A binder for this site on replication protein A3 from Anaeramoeba flamelloides has to cover two kinds of chemistry at once. Exposed methionine, leucine, isoleucine and phenylalanine side chains offer a greasy surface, while arginines, acidic residues and backbone groups sit close by. Burying a polar group costs it its water, so the binder must cover the nonpolar surface without stranding its charged neighbors.

The target sequence: MSSATPRINFKYLSEFEGKTIRIVGKVGEKQGNNVILHTTDNGQVIVDRSNNLEKNYQTNNVEVLGVWNNNQLSELTFFNLSDNFDFDTHNQMIDLSMKHKEIFM

The starting binder, a helical miniprotein of 77 residues: SKEYYMRKKDKLFKKFQTLVANYERAKDDEVDVEKIVKAIDKVGAEEPSPEVYEKLDAYITVLKVFVKVAEDVAKFQ

This is the structural model for those sequences.
């Protein structure tokens, strides 16, 4: 079976240059076609939404699937999450998953 | 000490079975969940020990969050 797109966080992004990833965060400031995403580990990711301008984020928290390159996340798709999504638990899960990369990455 | 970790392992396995049963309703990230379930089953067959318990706890914690993401995604589709 093919591997799933890895779920990661801001602190691990340097390991994933040029790769497709999933990352969770709170929707922040809009800057033209870009949106600032505030990740569950309190980082900031610039999400380039140029390929999905017709679809709006419907909730305050989203999971974005995209390509990480040159300090930008080129959005391929997104998933709306609940506004009370537990950021601390998600971040702890990412840290645990990175300790067991052969299963989760 | 073997019986102690046997009981702790059994408790975690019951929690794991509940998570899998609840996930069947959402069925979004099936590839991710199947891989974790197989890993939990493999580790659960190992001899009880503090190391086995810690690994199971970590894997079940990750599974819990994966299930929560799938539930939210299904809710807001």
């Amino acid at each position: 079976m093919s591997s799933a797109t890895p779920r990661i966080n801001f602190k691990y992004l340097s390991e994933f240059e040029g790769k497709t990833i999933r990352i969770v965060g709170k929707v922040g400031e809009k800057q033209g076609n870009n949106v600032i995403l505030h990740t569950t580990d309190n980082g900031q990711v610039i999400v380039d939404r140029s390929n999905n301008l017709e679809k709006n984020y419907q909730t305050n928290n989203v999971e974005v699937l995209g390509v990480w390159n040159n300090n930008q996340l080129s959005e391929l798709t997104f998933f709306n999450l609940s506004d009370n999504f537990d950021f601390d638990t998600h971040n702890q899960m990412i840290d645990l998953s990175m300790k067991h990369k052969e299963i989760f990455m | 000490s073997k019986e102690y970790y046997m009981r702790k392992k059994d408790k975690l396995f019951k929690k794991f079975q509940t998570l899998v049963a609840n996930y069947e309703r959402a069925k979004d990230d099936e590839v991710d969940v199947e891989k974790i379930v197989k890993a939990i089953d493999k580790v659960g067959a190992e001899e009880p020990s503090p190391e086995v318990y810690e690994k199971l706890d970590a894997y079940i914690t990750v599974l819990k969050v994966f299930v929560k993401v799938a539930e939210d995604v299904a809710k807001f589709q």

Nothing here has been tested at the bench; all structures and changes in binding come from computation.

The binder initially docks through its second and third helices. On the second, Asp29 and Asp32 form salt bridges with the target's Arg7 and Arg22. The third runs along the target's Met93, Leu96 and Phe104, and leads into a loop carrying the binder's Phe76. Each variant is compared with the parent sequence, the best design up to that point, and all substitutions are in the binder.

With K35H+Y59Q+F66V, predicted binding is much weaker. In the parent, Lys35 hydrogen-bonds to the backbone of target Ile103, Tyr59 lies against the target's His100, Ile103 and Phe104, and Phe66 covers its Arg7 and Met93. The variant has no reliable docked structure, so its contacts cannot be read. Removing two aromatic rings plausibly leaves too little surface to fill the interface.

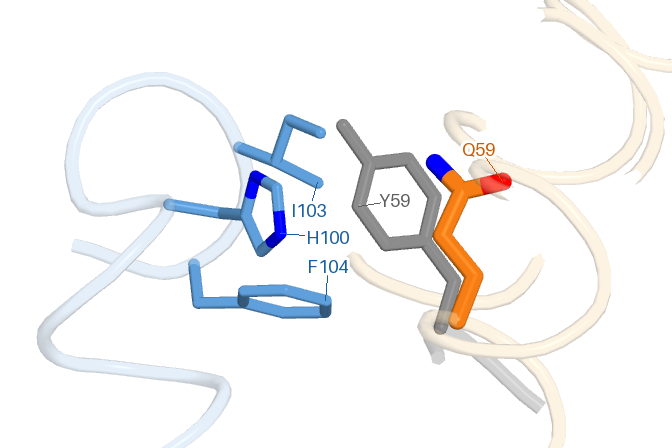
Y59Q beside target His100, Ile103 and Phe104, with the old side chain in gray, the new one in orange and target residues in blue. Here and below, any dashes link polar atoms that lie close in one sampled model; only those that persist from model to model count as bonds in the text.

K35G+V65F+F76L is predicted to impair binding. Glycine gives up the hold of Lys35 on target Ile103, and may also loosen the helix. Phe65 meets the same target residues as valine did, Thr89, His90 and Met93, while Leu76 stays on the target's Asn80 to Ser82 but falls short of Thr59. The binder's Asp72 also loses its hydrogen bonds to target Ser82, so there are several possible culprits.

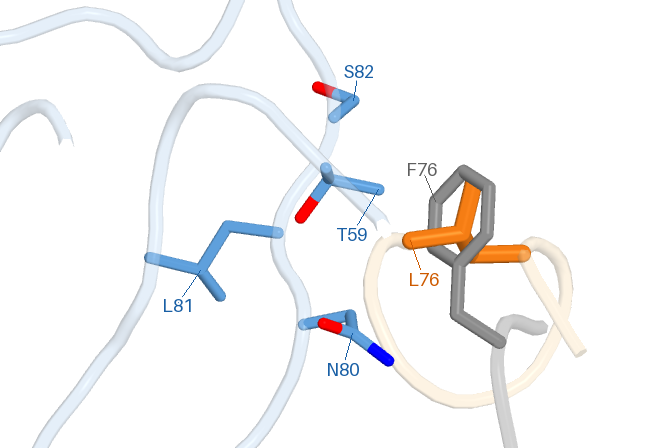
F76L with target Thr59, Asn80, Leu81 and Ser82.

D29E+K35R+D72F sharply weakens predicted binding, and the model cannot place the binder with confidence. The first two substitutions keep their charges but alter the reach of side chains that met the target's arginines and Ile103. The third puts a bulky ring where aspartate hydrogen-bonded to target Ser82. Any of these could disturb the fit.

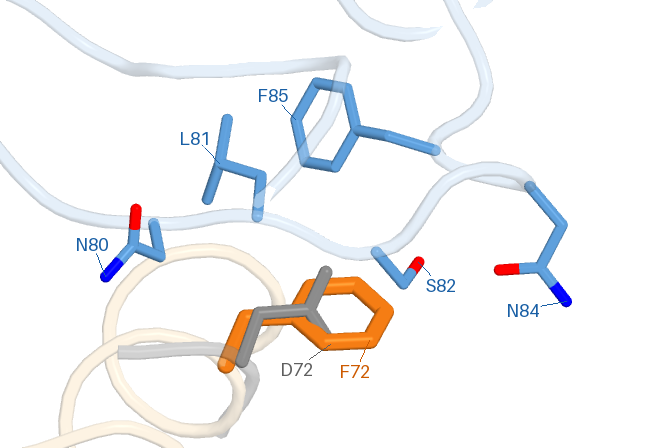
D72F among target Asn80, Leu81, Ser82, Asn84 and Phe85.

Predicted binding is also far weaker for D32L+V62K+V69Q, again without a dependable pose. Leucine cannot make the salt bridges of Asp32, and polar side chains replace the valines that rested on target Met93 and Phe104 (Val62) and Phe85 (Val69). Burying lysine's charge in such a greasy spot is a likely cost, though it is not tested alone.

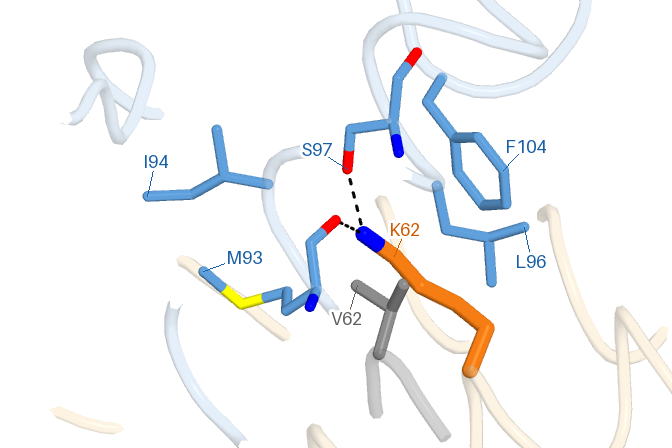
V62K with target Met93, Ile94, Leu96, Ser97 and Phe104.

Y59L+K68N+D72V is predicted to impair binding severely. No trustworthy complex emerges. Lys68 only grazed target Phe85, so the more evident losses are the ring of Tyr59 and the hydrogen bonds of Asp72. Leucine is hydrophobic, but may not replace tyrosine's broad, flat face against the target's His100 and Ile103.

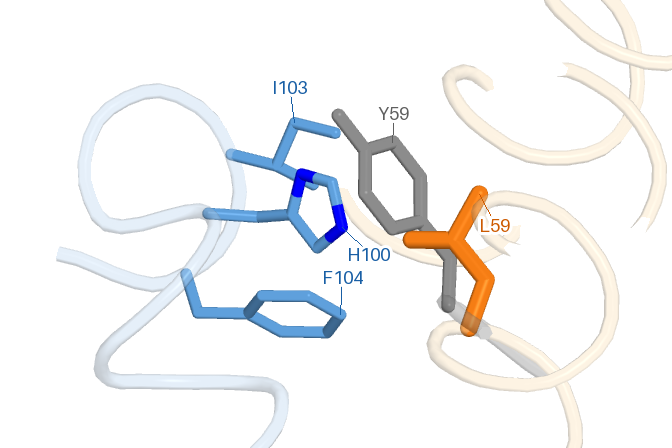
Y59L next to target His100, Ile103 and Phe104.

For Y59H+D72N+V73T, predicted binding is much weaker and the docking uncertain. These look like mild substitutions: histidine keeps a ring, asparagine keeps aspartate's shape, and threonine keeps valine's. Yet the ring is smaller and more polar, a charge is gone, and a hydroxyl appears where Val73 touched target Phe79. Similar shape alone does not seem to be enough.

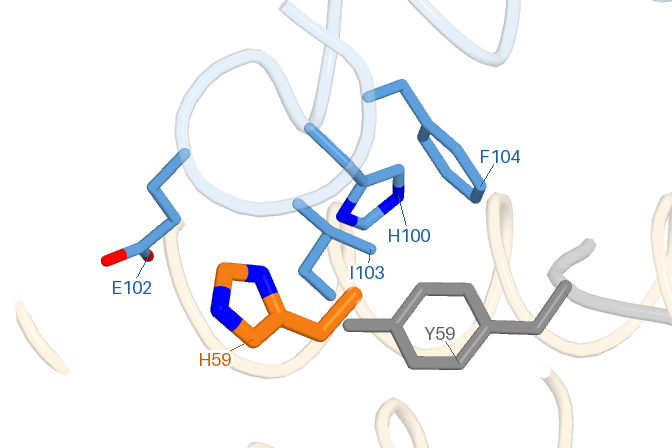
Y59H, with the variant overlaid on the earlier design's pose, near target His100, Glu102, Ile103 and Phe104.

D29N+D32E+V73A gives weaker predicted binding. Both positions on the second helix lose their salt bridges to target Arg7 and Arg22: Asn29 has no lasting contact, and Glu32, despite its charge, only brushes the target's Ser3 to Thr5. Ala73 still reaches target Phe79. The binder's Glu30 picks up Arg7, apparently without making up the difference.

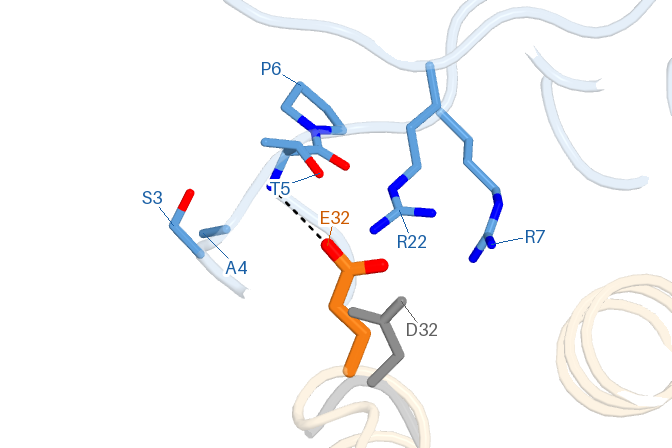
D32E with target Ser3 through Arg7 and Arg22.

With V31E+G44N+A58S, predicted binding is much stronger, and this variant becomes the parent sequence. The substituted residues' own contacts do not explain the gain. Glu31 skims target Ser2 as valine did, position 44 stays off the interface, and Ser58 trades alanine's contact with target Leu96 for a light touch on His100.

The binder as a whole shifts, however. Its Ala21 reaches target Phe79, and its Arg25 pairs with target Glu63, though it also nears the like-charged Arg22. Meanwhile Lys35, Tyr59 and Thr61 leave target Ile103, Phe104 and Leu96, respectively. The new seating may be the benefit, but no single substitution can be credited.

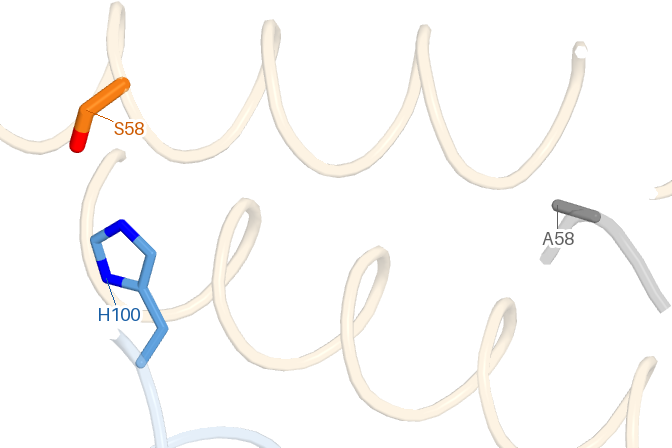
A58S near target His100, with the old binder overlaid on the new pose.

D28L+I36V+F66D is predicted to impair binding greatly. Leu28 loses aspartate's contact with target Ala4, while Val36 remains on Phe104. Phe66, which in the new parent covers target Met93 and Phe104, becomes an aspartate that pairs with Arg7 instead. The binder moves again, and the Arg25 bridge to target Glu63 breaks. A new salt bridge seems to be poor compensation for uncovering the hydrophobic patch.

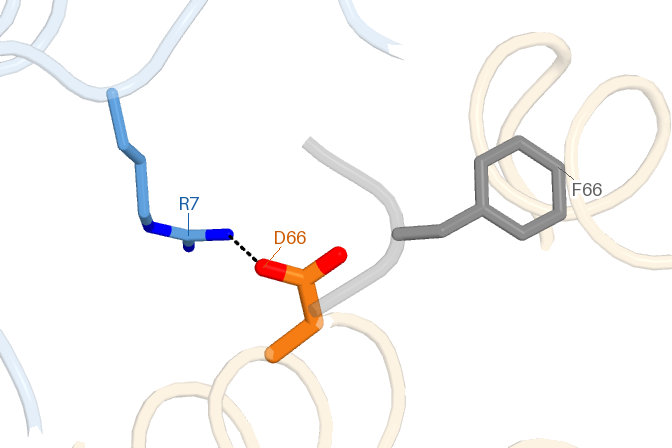
F66D and target Arg7, with the old binder overlaid on the new pose.

D29F+P50D+L56F is predicted to improve binding and is carried forward as the parent sequence. Phe29 gives up aspartate's salt bridges to lie against target Arg7 and Met93, a sensible setting for a ring that can meet both arginine's flat guanidinium group and methionine's nonpolar chain. The binder's Asp28 takes over the bridge to target Arg22 and gains a backbone hydrogen bond with Arg7, and Val62 settles onto target Phe104. Positions 50 and 56 make no persistent target contact, but could contribute through the fold.

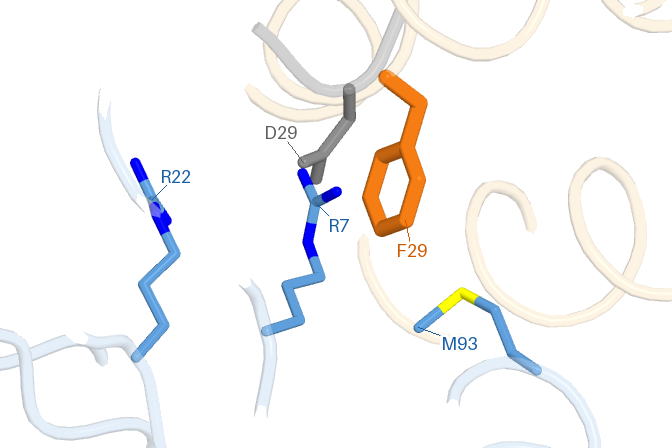
D29F with target Arg7, Arg22 and Met93.

Predicted binding is far weaker with F66P+K68N+F76I, which yields no convincing pose. Proline removes the ring from target Met93 and Phe104 and probably distorts the third helix, since it has no backbone NH to donate. The side chains that met target Thr89 (Lys68) and the target's Thr59 and Asn80 to Ser82 (Phe76) are replaced too.

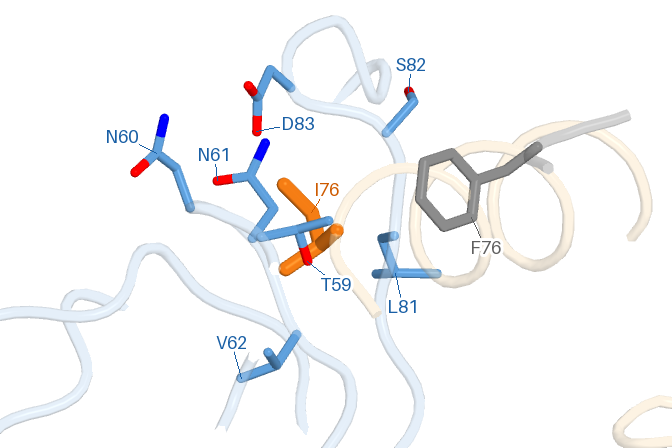
F76I, with the variant overlaid on the earlier design's pose, near target Thr59 to Val62 and Leu81 to Asp83.

E31S+V65L+D72A leaves predicted binding about the same, and the parent is kept. Ser31 lets go of target Ser2 and Ser3, while Leu65 covers Gln92, Met93 and Leu96 just as valine did. Ala72 stays against target Phe85 without aspartate's hydrogen bond to the Asp86 backbone, suggesting that this bond is dispensable in the current pose.

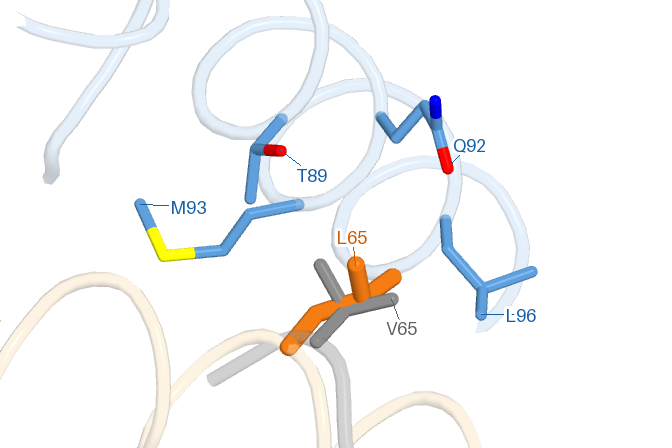
V65L against target Thr89, Gln92, Met93 and Leu96.

Y59N+V65Q+F76L weakens predicted binding. Asn59 hardly reaches target His100 and Ile103 and lacks tyrosine's hydrogen bond to Glu102. Gln65 keeps valine's contacts and adds hydrogen bonds to target Gln92 and the Thr89 backbone, while Leu76 again misses Thr59. Losing the tyrosine is a reasonable suspect, in line with the earlier variants at position 59.

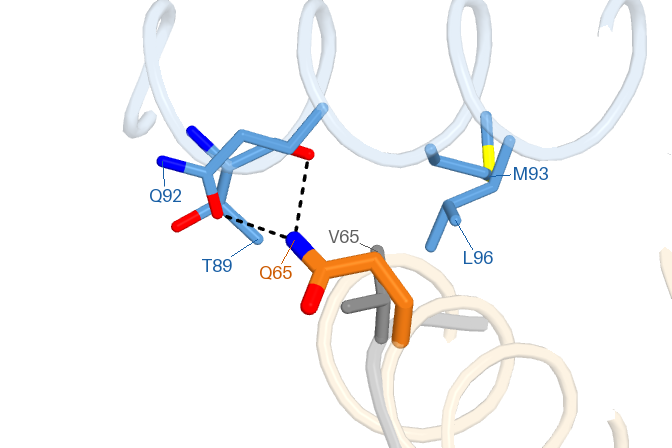
Q65 from the V65Q substitution, with target Thr89, Gln92, Met93 and Leu96.

S58A+K68E+F76L makes little difference to predicted binding, so the parent stands. Ala58 grazes target His100 as serine did, Glu68 eases away from Thr89, and Leu76 retains Asn80 and Leu81 but not Thr59 or Ser82. Leucine at 76 can therefore be tolerated, and may not have caused the earlier declines. The return to alanine also suggests that Ser58 is not needed to sustain the earlier gain.

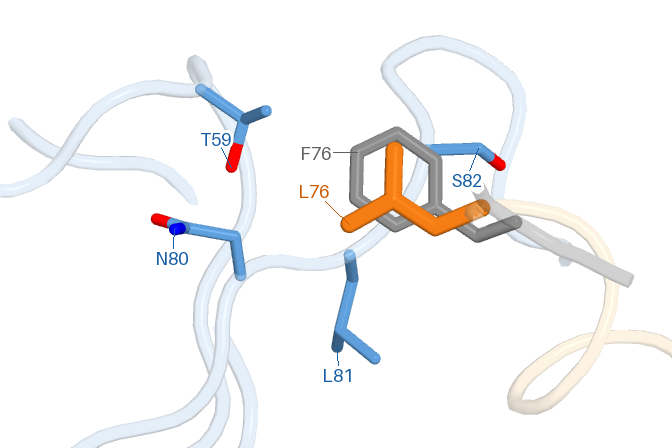
F76L beside target Thr59, Asn80, Leu81 and Ser82.

D32V+F66L+D72V is predicted to impair binding. Val32 stays on target Phe104 but loses the bridge to Arg7, and Val72 stays on Phe85 but loses the hydrogen bond to Asp86. Leu66 still touches target Met93 and Phe104, though with a smaller surface. Since alanine was tolerated at 72, the changes at 32 and 66 are the likelier causes, although valine's branched shape could also matter.

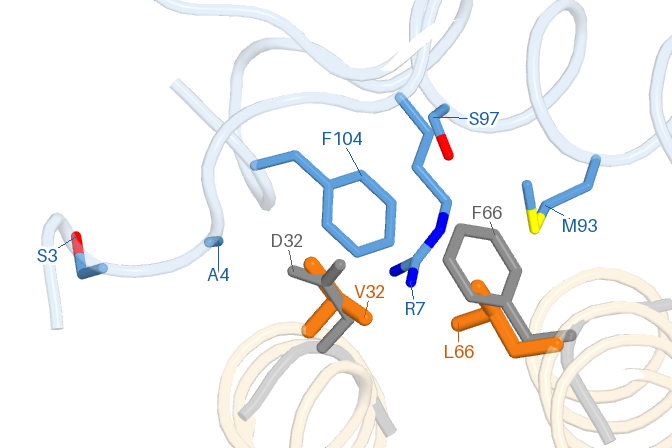
F66L and D32V with target Ser3, Ala4, Arg7, Met93, Ser97 and Phe104.

With E31Q+D32R+D72E, predicted binding is essentially unchanged, and the parent is retained. Gln31 slips from target Ser2 and Ser3 to graze Ala4. Glu72 keeps the contact with target Phe85 and the Asp86 backbone bond, while approaching that residue's negative charge. Arg32 remains on target Phe104, and the binder's Asp28 takes up the lost bridge to Arg7, which may be why the charge reversal is tolerated.

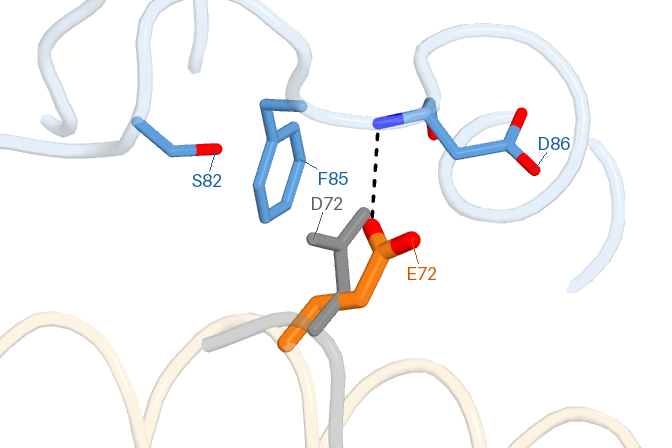
D72E near target Ser82, Phe85 and Asp86.

The best design overall carries V31E+G44N+A58S and D29F+P50D+L56F. Its predicted binding is much stronger than that of the starting binder, and its interface is modelled with confidence.

Its sequence: SKEYYMRKKDKLFKKFQTLVANYERAKDFEEDVEKIVKAIDKVNAEEPSDEVYEKFDSYITVLKVFVKVAEDVAKFQ

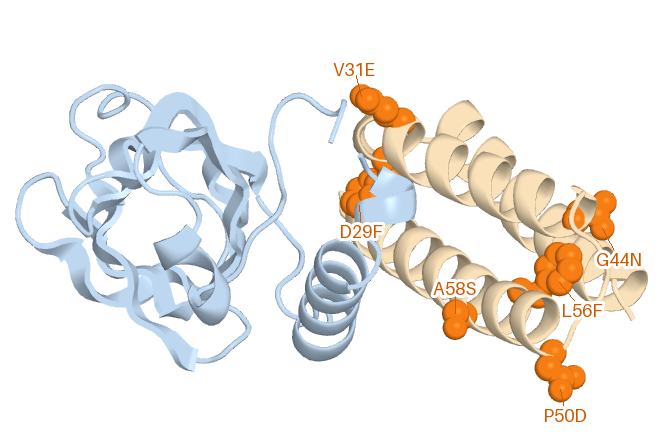
The final complex, with the target in pale blue, the binder in pale orange and side chains that differ from the start as orange spheres.

The predictions favor a binder that covers the target's Met93, Leu96, His100, Ile103 and Phe104 with nonpolar side chains. Aromatic rings at binder positions 59 and 66 look most important, since every variant replacing either fares worse, although always alongside other substitutions. Ile36, Val62 and Val69 fill in around them, Phe29 extends the cover toward target Arg7, and Lys35 holds the target's backbone at Phe104. Position 65 accepts valine or leucine, and position 76 phenylalanine or leucine.

Around that core, the predictions favor an acidic partner for the target's Arg7 and Arg22, supplied here by binder Asp28 and Asp32, and Arg25 opposite target Glu63. Binder positions 31, 58, 68 and 72 allow some variation in the final pose. The things to avoid are smaller side chains at 59 and 66, charges buried in the hydrophobic patch, proline within the third helix, and trading nonpolar cover for an extra hydrogen bond or salt bridge.